# Fitting a helical minibinder to a Pedobacter DUF4251 protein

How can a small helical protein cover a greasy surface while satisfying the polar groups around it? This site, on a DUF4251 domain-containing protein from an unclassified Pedobacter, combined a methionine-rich helix, a sheet bearing valines and threonines, and lysine-rich loops. All structures and binding effects described here were computer predictions, not measurements.

Target sequence: MKKLLILSVLIFSSYFAFAQSGNTKMMEMLKKMQNNNGKIMLVIEGKTFSEKSSFFQTPKGKFVLSTNMATATNTFAIVLPKKESGNYPFSTDKKEATTFVTRSGMYEVKSGTIRLINSGGKISGTFTGKAQKFIGKSGNQKPQGDLIPFSGSFSGLTE

Starting binder, 80 residues in four helices: SEFFDFLKKSLNSIVDKLPEDKREKAKKRVRKLLKDIEEKNYSVKEAFKRIKKFLDSLPDDKDGSKAAFAFKLLLNIFSD

Predicted starting complex, target first:
């Protein structure tokens, strides 16, 4: 009886910890995403797009530099493996949520390099690469045209 | 919850970009989806799967399609 009760409490506690941990990490990420204390700028197809931005950690320990993807007119996200200063490749692929959505179109990043500067938790830097425009609705999108160069910068973010 | 409010605001914002003649039907679908998620206690993974399926079902619309794609991407980031 006592061993069965202890086991039941441990199983129940483990279930609550798992559920609460998942919610806590998501709420932490949501708070950071809505912080909007930084700025990101994208230049693509001869047009400049600027938005407030944030830098935050995902539940699985990756890092994201993004606009406020729920409310911003132009939605940019770059997913990174680390937060330390360095140069990192980035692209849209099956596991990565890197992409650019602007008033002019939706773009899949085919190749990119970001120069990340982390000075005491203050995040800034630049990025460049090649993207492909695509059209269509969610779930049925098709590439349009040739690869397009892009560049950008970001500053004023905190980890 | 704050997360549930975020989902509600985001989905309604996406639907509001649809053409007027399709907007009310989509709003009803959003209300039912959110009600199901809350009442049936779906896991985060199952809730996101259902939201992505809803987004993929929306009619093709220039602004609506961009917003739906961006939000689908955000859900992937939350899972990542």
């Amino acid at each position: 009886m006592k061993k069965l009760l202890i086991l039941s409490v441990l199983i129940f506690s483990s279930y609550f910890a798992f559920a609460q941990s998942g919610n806590t990490k998501m709420m932490e990420m949501l708070k950071k995403m809505q912080n909007n204390n930084g700025k990101i700028m994208l230049v693509i197809e001869g047009k400049t797009f600027s938005e407030k931005s944030s830098f935050f950690q995902t539940p699985k320990g990756k890092f994201v530099l993004s606009t406020n993807m729920a409310t911003a007119t132009n939605t940019f996200a770059i997913v990174l493996p680390k937060k330390e200063s360095g140069n990192y490749p980035f692209s849209t692929d099956k596991k990565e949520a890197t992409t650019f959505v602007t008033r002019s179109g939706m773009y899949e990043v085919k190749s990119g390099t970001i120069r990340l500067i982390n000075s005491g938790g203050k995040i800034s830097g630049t990025f460049t690469g090649k993207a492909q425009k695509f059209i269509g609705k969610s779930g049925n999108q098709k590439p349009q045209g040739d690869l397009i160069p892009f560049s950008g910068s970001f500053s004023g973010l905190t980890e | 919850s704050e997360f549930f409010d975020f989902l509600k605001k985001s989905l309604n914002s996406i639907v509001d970009k649809l053409p007027e003649d399709k907007r009310e039907k989509a709003k009803k679908r959003v209300r039912k989806l959110l009600k199901d998620i809350e009442e049936k206690n779906y896991s985060v993974k199952e809730a996101f799967k259902r939201i992505k399926k809803f987004l993929d079902s929306l009619p093709d619309d220039k602004d609506g399609s961009k917003a739906a794609f961006a939000f689908k991407l955000l859900l992937n980031i939350f899972s990542d």

Each trial applied a few swaps to the current lead, the best design up to that point. Swaps always refer to binder positions.

## Helix 4 along the sheet

Trial 1 made S65N and I77L in helix 4. Ser65 had rested against the target's Lys137, and Ile77 against its Phe56, Val64, Met69 and Ala97. Following these swaps, the binder was predicted to bind more strongly, and it became the current lead. Asn65 added a hydrogen bond to the backbone of target Gly136, while Leu77 kept the old contacts except Phe56. The longer amide's reach may have helped, though neither swap was tested alone.

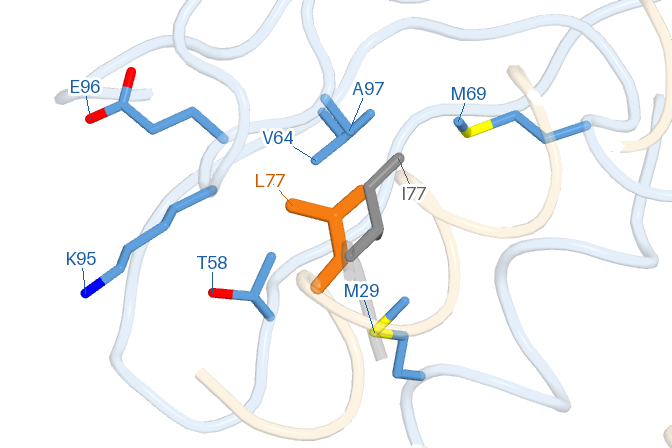
I77L near target Val64, Met69 and Ala97, with the old side chain gray, the new one orange and target residues blue. Here and below, any dashes link polar atoms that lie close in one sampled model; the text follows the consensus of the predictions, so the two can differ.

Trial 2 paired F71Y with F78I. Phe71 had no steady target contact, whereas Phe78 lay across the target helix at Met26, Met29, Leu30 and Met33. Introducing the pair sharply lowered the predicted affinity. Tyr71 stayed out of contact and Ile78 reached only Met29, which suggested that a short, branched side chain could not replace a broad ring among the methionines.

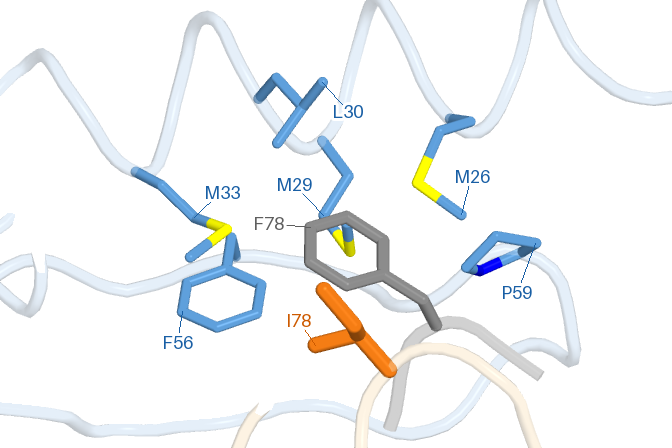
F78I with target Met26, Met29, Leu30 and Met33.

## Helix 1 and the contacts with the target's loops

Trial 3 made F6Y in helix 1 and L58P in the loop before helix 4. Phe6 had touched the target's Leu30, Met33 and Ala70, and the backbone of Leu58 had hydrogen-bonded to its Lys137. The pair was a large predicted loss for binding. The complex could not be modelled reliably, leaving no contacts to explain it. A hydroxyl can be costly to bury, and proline restricts the backbone, so either swap was suspect.

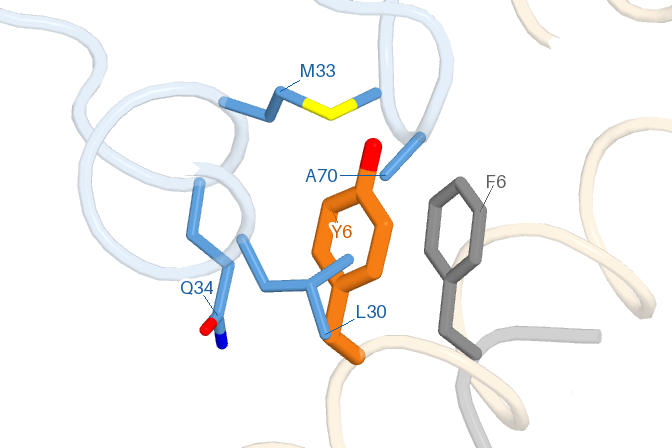
F6Y with target Leu30, Met33, Gln34 and Ala70.

Trial 4 combined F3Q and K66L. Phe3, in helix 1, had met the target's Phe18 and Met26. Lys66, in helix 4, had lain along its Val101, Gly105 and Met106 and hydrogen-bonded to the backbone of Thr102 and Arg103. In comparison to the current lead, the variant showed a large loss of predicted affinity. No trustworthy pose emerged, but chemistry offered possible causes: glutamine put a polar group on a greasy patch, and leucine's side chain could not donate hydrogen bonds.

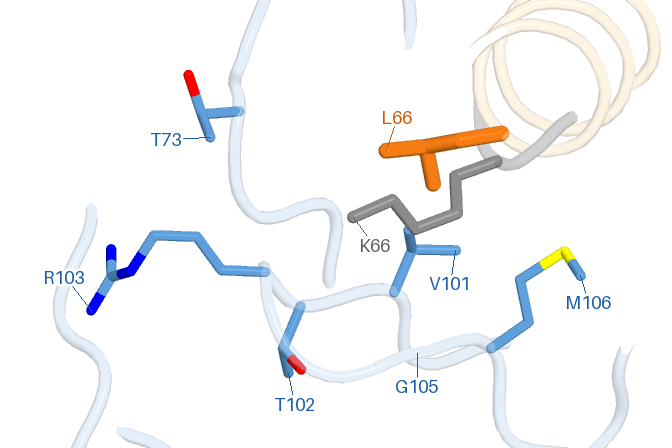
K66L near target Val101, Thr102, Arg103 and Met106, with the variant laid onto the earlier design's pose.

Trial 5 brought S1E, D56H and L74F. The N-terminal Ser1 had grazed the target's Ser14, Asp56 in helix 3 had hydrogen-bonded to its Lys137 and Ser138, and Leu74 in helix 4 had touched its Met33 and Met69. Following these swaps, the binder was expected to bind far more weakly. Its placement was again uncertain, so disturbed loop bonds or crowding by the new ring remained guesses.

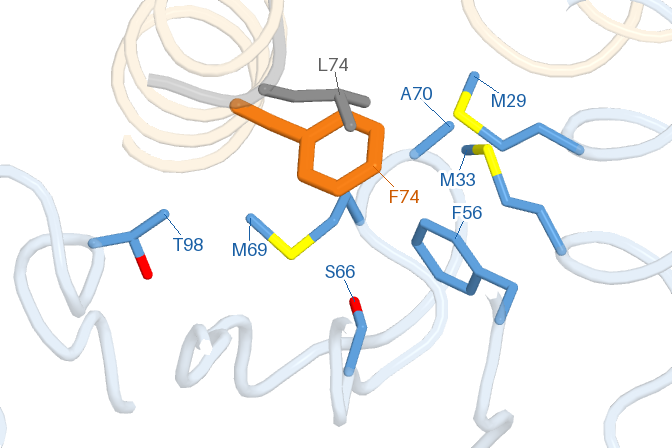
L74F with target Met29, Met33, Phe56 and Met69.

## The two ends of the binder

Trial 6 made L73T in helix 4 and D80L at the C-terminus. Leu73 had contacted the target's Ala97 and Thr99. Asp80 had a backbone hydrogen bond with target Lys60, but its initial salt bridge to Lys62 was already absent. Introducing these swaps greatly raised the predicted affinity, and both were carried forward. Thr73 met target Met69. Leu80 settled against the target's Thr58, Lys62, Val79 and Glu96, with backbone bonds to Thr58, Lys60 and Gly61. Removing a negative side chain near Glu96 may have let the terminus seat better, though Thr73 could share the credit.

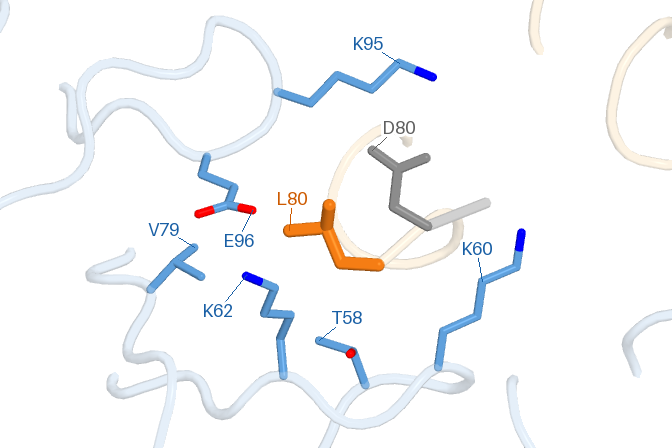
D80L among target Thr58, Lys60, Lys62, Val79 and Glu96.

Trial 7 made E2Y and F6I in helix 1. Glu2 had touched the target's Met27, and Phe6 its Leu30 and Ala70. The pair was a predicted loss for binding. The pose shifted, Tyr2 found no steady partner, and Ile6 met target Val9 instead. Binder Phe3 also left the target's Met26 and Met27, suggesting that helix 1 had lost its register.

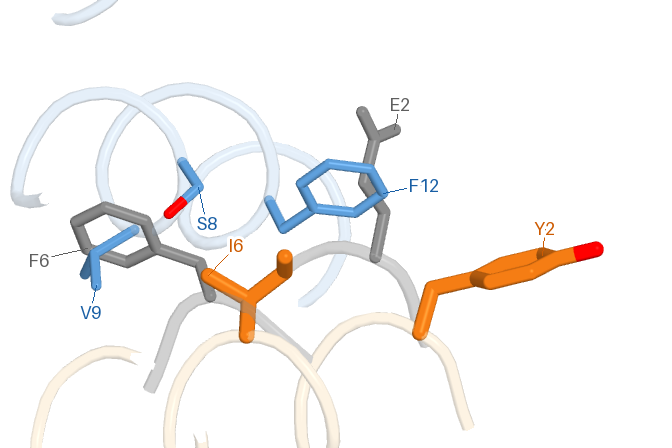
F6I and E2Y with target Ser8, Val9 and Phe12, the old binder laid onto the new pose.

Trial 8 tested F3L and N41G. Phe3 had leaned on the target's Met26 and Met27, while Asn41, in a loop, had only brushed its Tyr15. In comparison to the current lead, predicted affinity was about unchanged, and the swaps were not kept. Leu3 retained Met27 and Gly41 made no steady contact. Position 3 apparently did not require a ring.

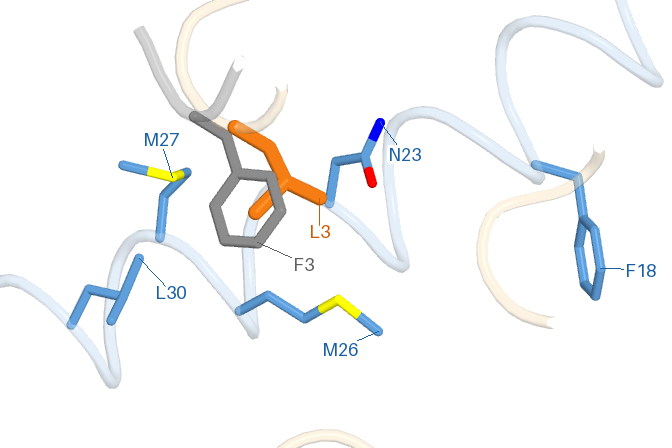
F3L with target Phe18, Asn23, Met26 and Met27.

## The sheet face and its edges

Trial 9 combined F3L with F69M and A70T in helix 4. Phe3 had touched the target's Met26 and Met27, Phe69 its Thr99, Phe134 and Gln141, and Ala70 its Thr75. Following these swaps, the binder was predicted to bind more strongly, and this variant became the current lead. Leu3 met the target's Phe18, Asn23 and Met27. The binder's flexible Met69 reached target Thr99, Met106, Phe134 and Ser138, while Thr70 hydrogen-bonded to target Thr75 and touched target Met69. Since F3L had appeared neutral in trial 8, the helix 4 swaps were the likelier source of the gain.

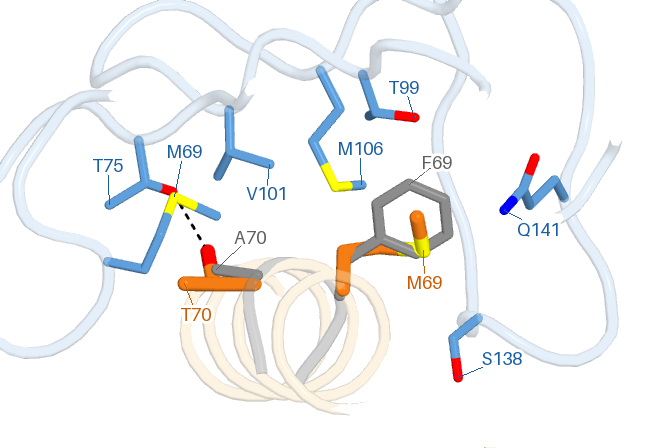
F69M and A70T with target Met69, Thr75, Thr99, Met106 and Ser138.

Trial 10 made L3I and L80M. Leu3 had contacted the target's Phe18, Asn23 and Met27, and Leu80 its Thr58, Lys62, Val79 and Glu96. Introducing them left the predicted affinity about level, so the lead stayed. Both new residues preserved those contacts, Ile3 adding target Met26 and Met80 adding target Lys95. Similar nonpolar side chains seemed interchangeable here, and extra contact brought no evident benefit.

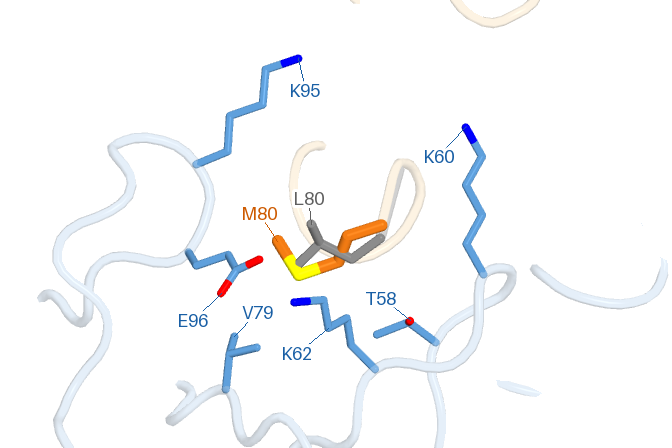
L80M with target Thr58, Lys62, Val79, Lys95 and Glu96.

Trial 11 made T70Y and L77G. Thr70 had bonded to the target's Thr75, and Leu77 had nestled among its Met29, Val64 and Ala77. The pair was a large predicted loss for binding. Tyr70 still touched Thr75 but lost the hydrogen bond, and Gly77 hardly reached the target. Glycine probably left a hydrophobic hollow empty and may have loosened the helix, though its share of the loss was not isolated.

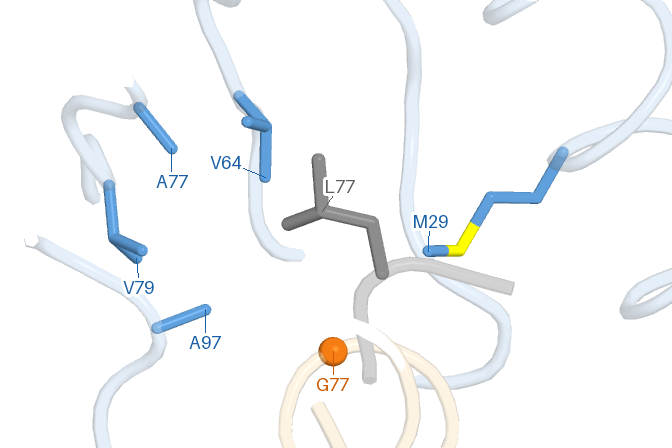
L77G with target Met29, Val64 and Ala77.

Trial 12 tested K66Q and L80N. Lys66 had touched the target's Val101 and Met106 and bonded to the backbone of Thr102 and Arg103. Leu80 had lain against target Thr58, Lys62, Val79 and Glu96. In comparison to the current lead, the variant showed essentially no change in computed affinity and was not adopted. Gln66 kept all but the Arg103 bond. Asn80 lost most of the packing but kept the backbone bonds and added a bond to the backbone of target Lys95. Apparently position 66 did not need a charge, nor position 80 a hydrophobic group.

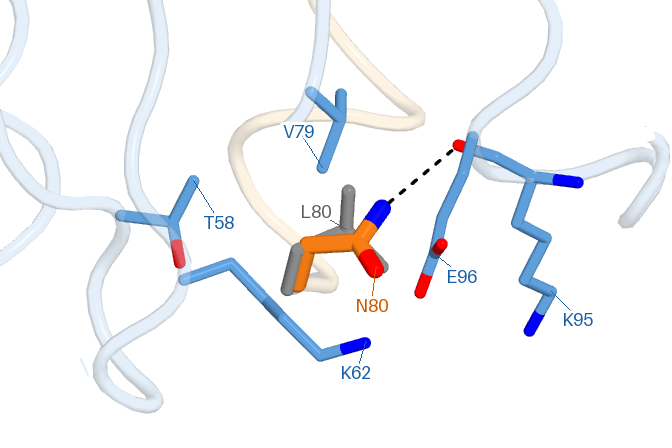
L80N with target Thr58, Lys62, Val79, Lys95 and Glu96.

## The methionine helix and the Gly136 loop

Trial 13 brought E2W, L3M and N65Y. Glu2 had touched the target's Met27, Leu3 its Phe18, Asn23 and Met27, and Asn65 had bonded to its Gly136 backbone. Following these swaps, the binder was predicted to bind more weakly. Trp2 spread over the target helix and Met3 met target Phe18 and Met26, but Tyr65 traded the Gly136 bond for contact with Met106. Binder Asp56 and Leu58 also lost their bonds to target Ser138 and Lys137. Loosening this loop may have outweighed the added packing.

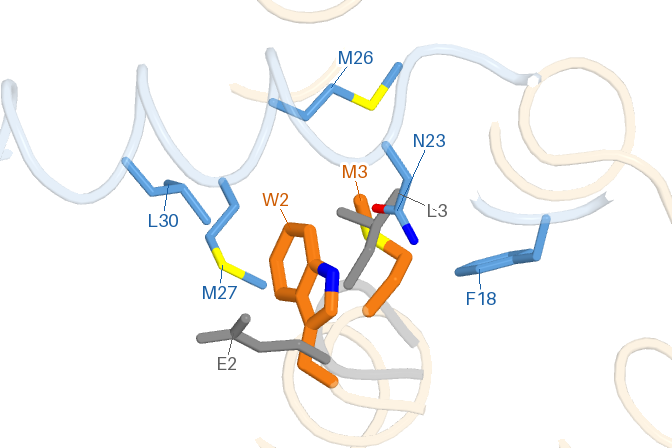
E2W and L3M with target Phe18, Asn23, Met26, Met27 and Leu30.

Trial 14 paired N65L with F78W. Asn65 had held the target's Gly136, and Phe78 had covered its Met26 and Met29. Introducing the pair lowered the predicted affinity. Trp78 added contact with target Leu30 and a bond to the Met26 backbone. Leu65, however, turned to target Met106, and the same loop bonds vanished as in trial 13. That repetition suggested Asn65 helped organize the neighboring polar contacts.

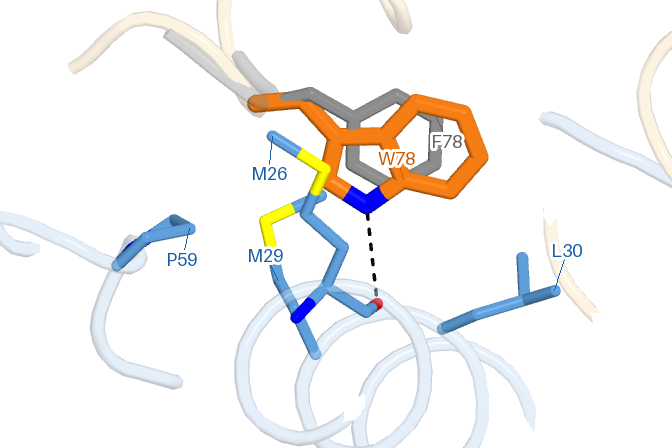
F78W with target Met26, Met29 and Leu30.

## The Phe18 patch and the strand contacts

Trial 15 made S1T, I37V and T70K. Ser1 had skimmed the target's Phe18, Ile37 in helix 2 had rested on it, and Thr70 had bonded to target Thr75. The set was a predicted loss for binding. Thr1 remained peripheral and Val37 lost Phe18. Lys70 touched target Thr75 and Val101 but bonded instead to the backbone of target Thr73. As in trial 11, losing the Thr75 bond was a plausible cost.

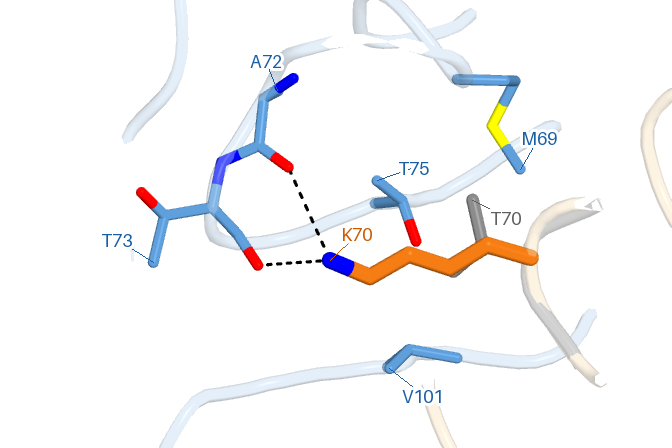
T70K with target Met69, Thr73, Thr75 and Val101.

Trial 16 tested F48L and L77F. Phe48, in helix 3, had touched the target's Met26, and Leu77 its Met29, Val64 and Ala77. In comparison to the current lead, modelled affinity was about the same, and the lead was retained. Leu48 lost contact, while Phe77 additionally reached target Phe56 and Met69. The hollow seemed to accept a ring, although a gain there might have masked a loss at position 48.

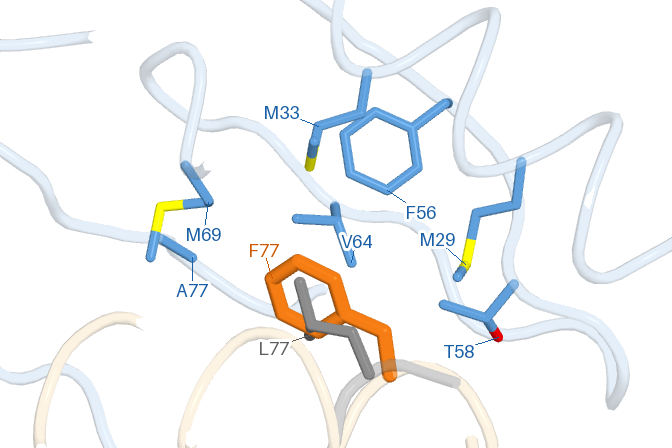
L77F with target Met29, Phe56, Val64, Met69 and Ala77.

Trial 17 combined S1N, L3H and L80F. Ser1 had lightly touched the target's Phe18, Leu3 had met its Phe18, Asn23 and Met27, and Leu80 had sat by its Thr58, Lys62, Val79 and Glu96. Following these swaps, the binder was expected to bind much more weakly. The pose moved, Asn1 had no steady contact, and His3 kept only Met27. Phe80 preserved the terminal contacts, making polar histidine the likelier cause, though the ring's bulk could have contributed.

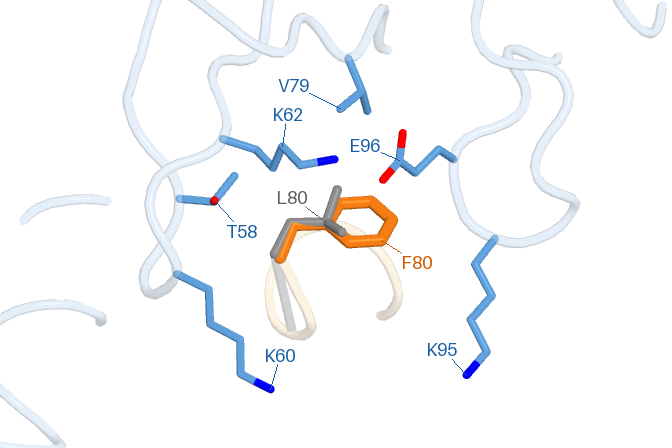
L80F with target Thr58, Lys62, Val79, Lys95 and Glu96.

Trial 18 made I37L in helix 2 and A47N in helix 3, where both old residues had touched the target's Phe18. Introducing them kept the predicted affinity roughly constant, and the lead did not change. Neither new residue held contact with Phe18. These contacts therefore looked dispensable, which also made I37V a less likely cause in trial 15.

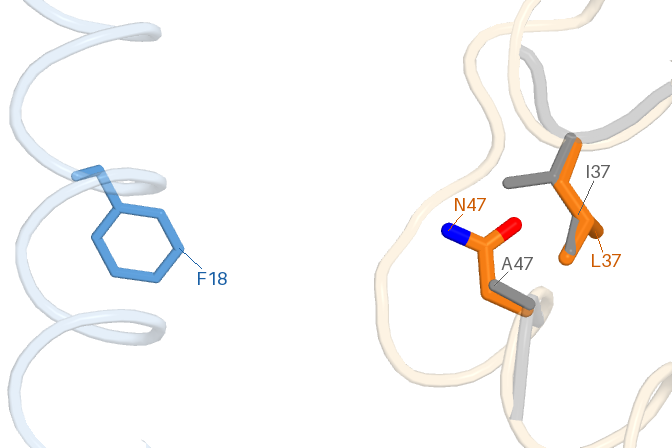
A47N and I37L with target Phe18.

## The loops and the C-terminus

Trial 19 brought P59W, K66Q and L80Q. Pro59, in the loop before helix 4, had grazed the target's Lys137. Lys66 had bonded to its Thr102 and Arg103 backbone, and Leu80 had contacted its Thr58, Lys62, Val79 and Glu96. The set was a large predicted loss for binding. Trp59 found no steady partner, and neighboring Leu58 lost its bond to target Lys137. Gln66 behaved as in trial 12, while Gln80 kept its backbone bonds but lost Lys62 and Val79. Because trial 12 had tolerated a similar pair, removing the loop-shaping proline was the main suspect, although Gln80 could not be excluded.

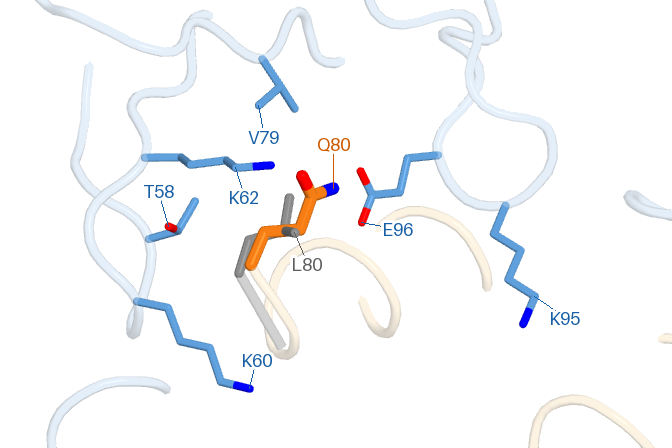
L80Q with target Thr58, Lys60, Lys62, Val79 and Glu96.

## What this target wants

The best design overall came from trial 9, carrying F3L, S65N, F69M, A70T, L73T, I77L and D80L. It had a confidently modelled interface and was predicted to bind far more strongly than the starting binder.

Final binder: SELFDFLKKSLNSIVDKLPEDKREKAKKRVRKLLKDIEEKNYSVKEAFKRIKKFLDSLPDDKDGNKAAMTFKTLLNLFSL

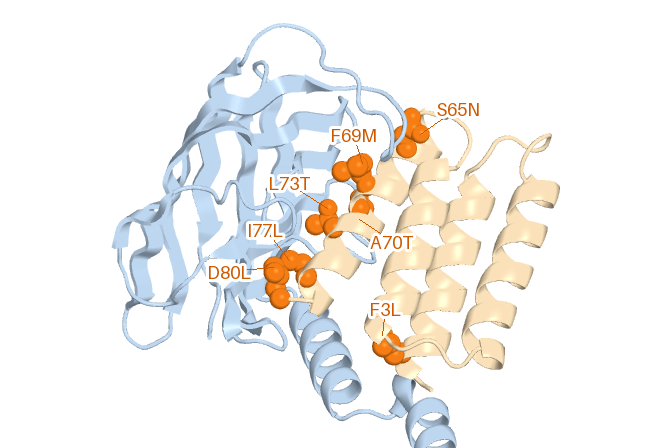
The final complex, with the target pale blue, the binder pale orange and side chains that differ from the start as orange spheres.

The predictions favored a nonpolar face toward the target's methionine helix: Leu, Ile or Phe at binder position 3, Phe at 6 and 78, and Leu at 74. Position 77 suited Leu or Phe beside target Val64. Over the sheet, they favored binder Met69 and Thr73, with Thr70 bonded to target Thr75.

At the rim, they favored polar partners: Asn65 for target Gly136, Asp56 and an intact Leu58–Pro59 loop for target Lys137 and Ser138, and a long hydrogen-bond donor, Lys or Gln, at 66. Position 80 accepted uncharged Leu, Met or Asn, each with its backbone bonded to target Thr58 and Lys60.

The predictions argued against polar residues at 3, hydrophobic replacements at 65 or 66, long side chains at 70, glycine at 77 and isoleucine at 78. Because swaps came in groups, each preference remained an inference.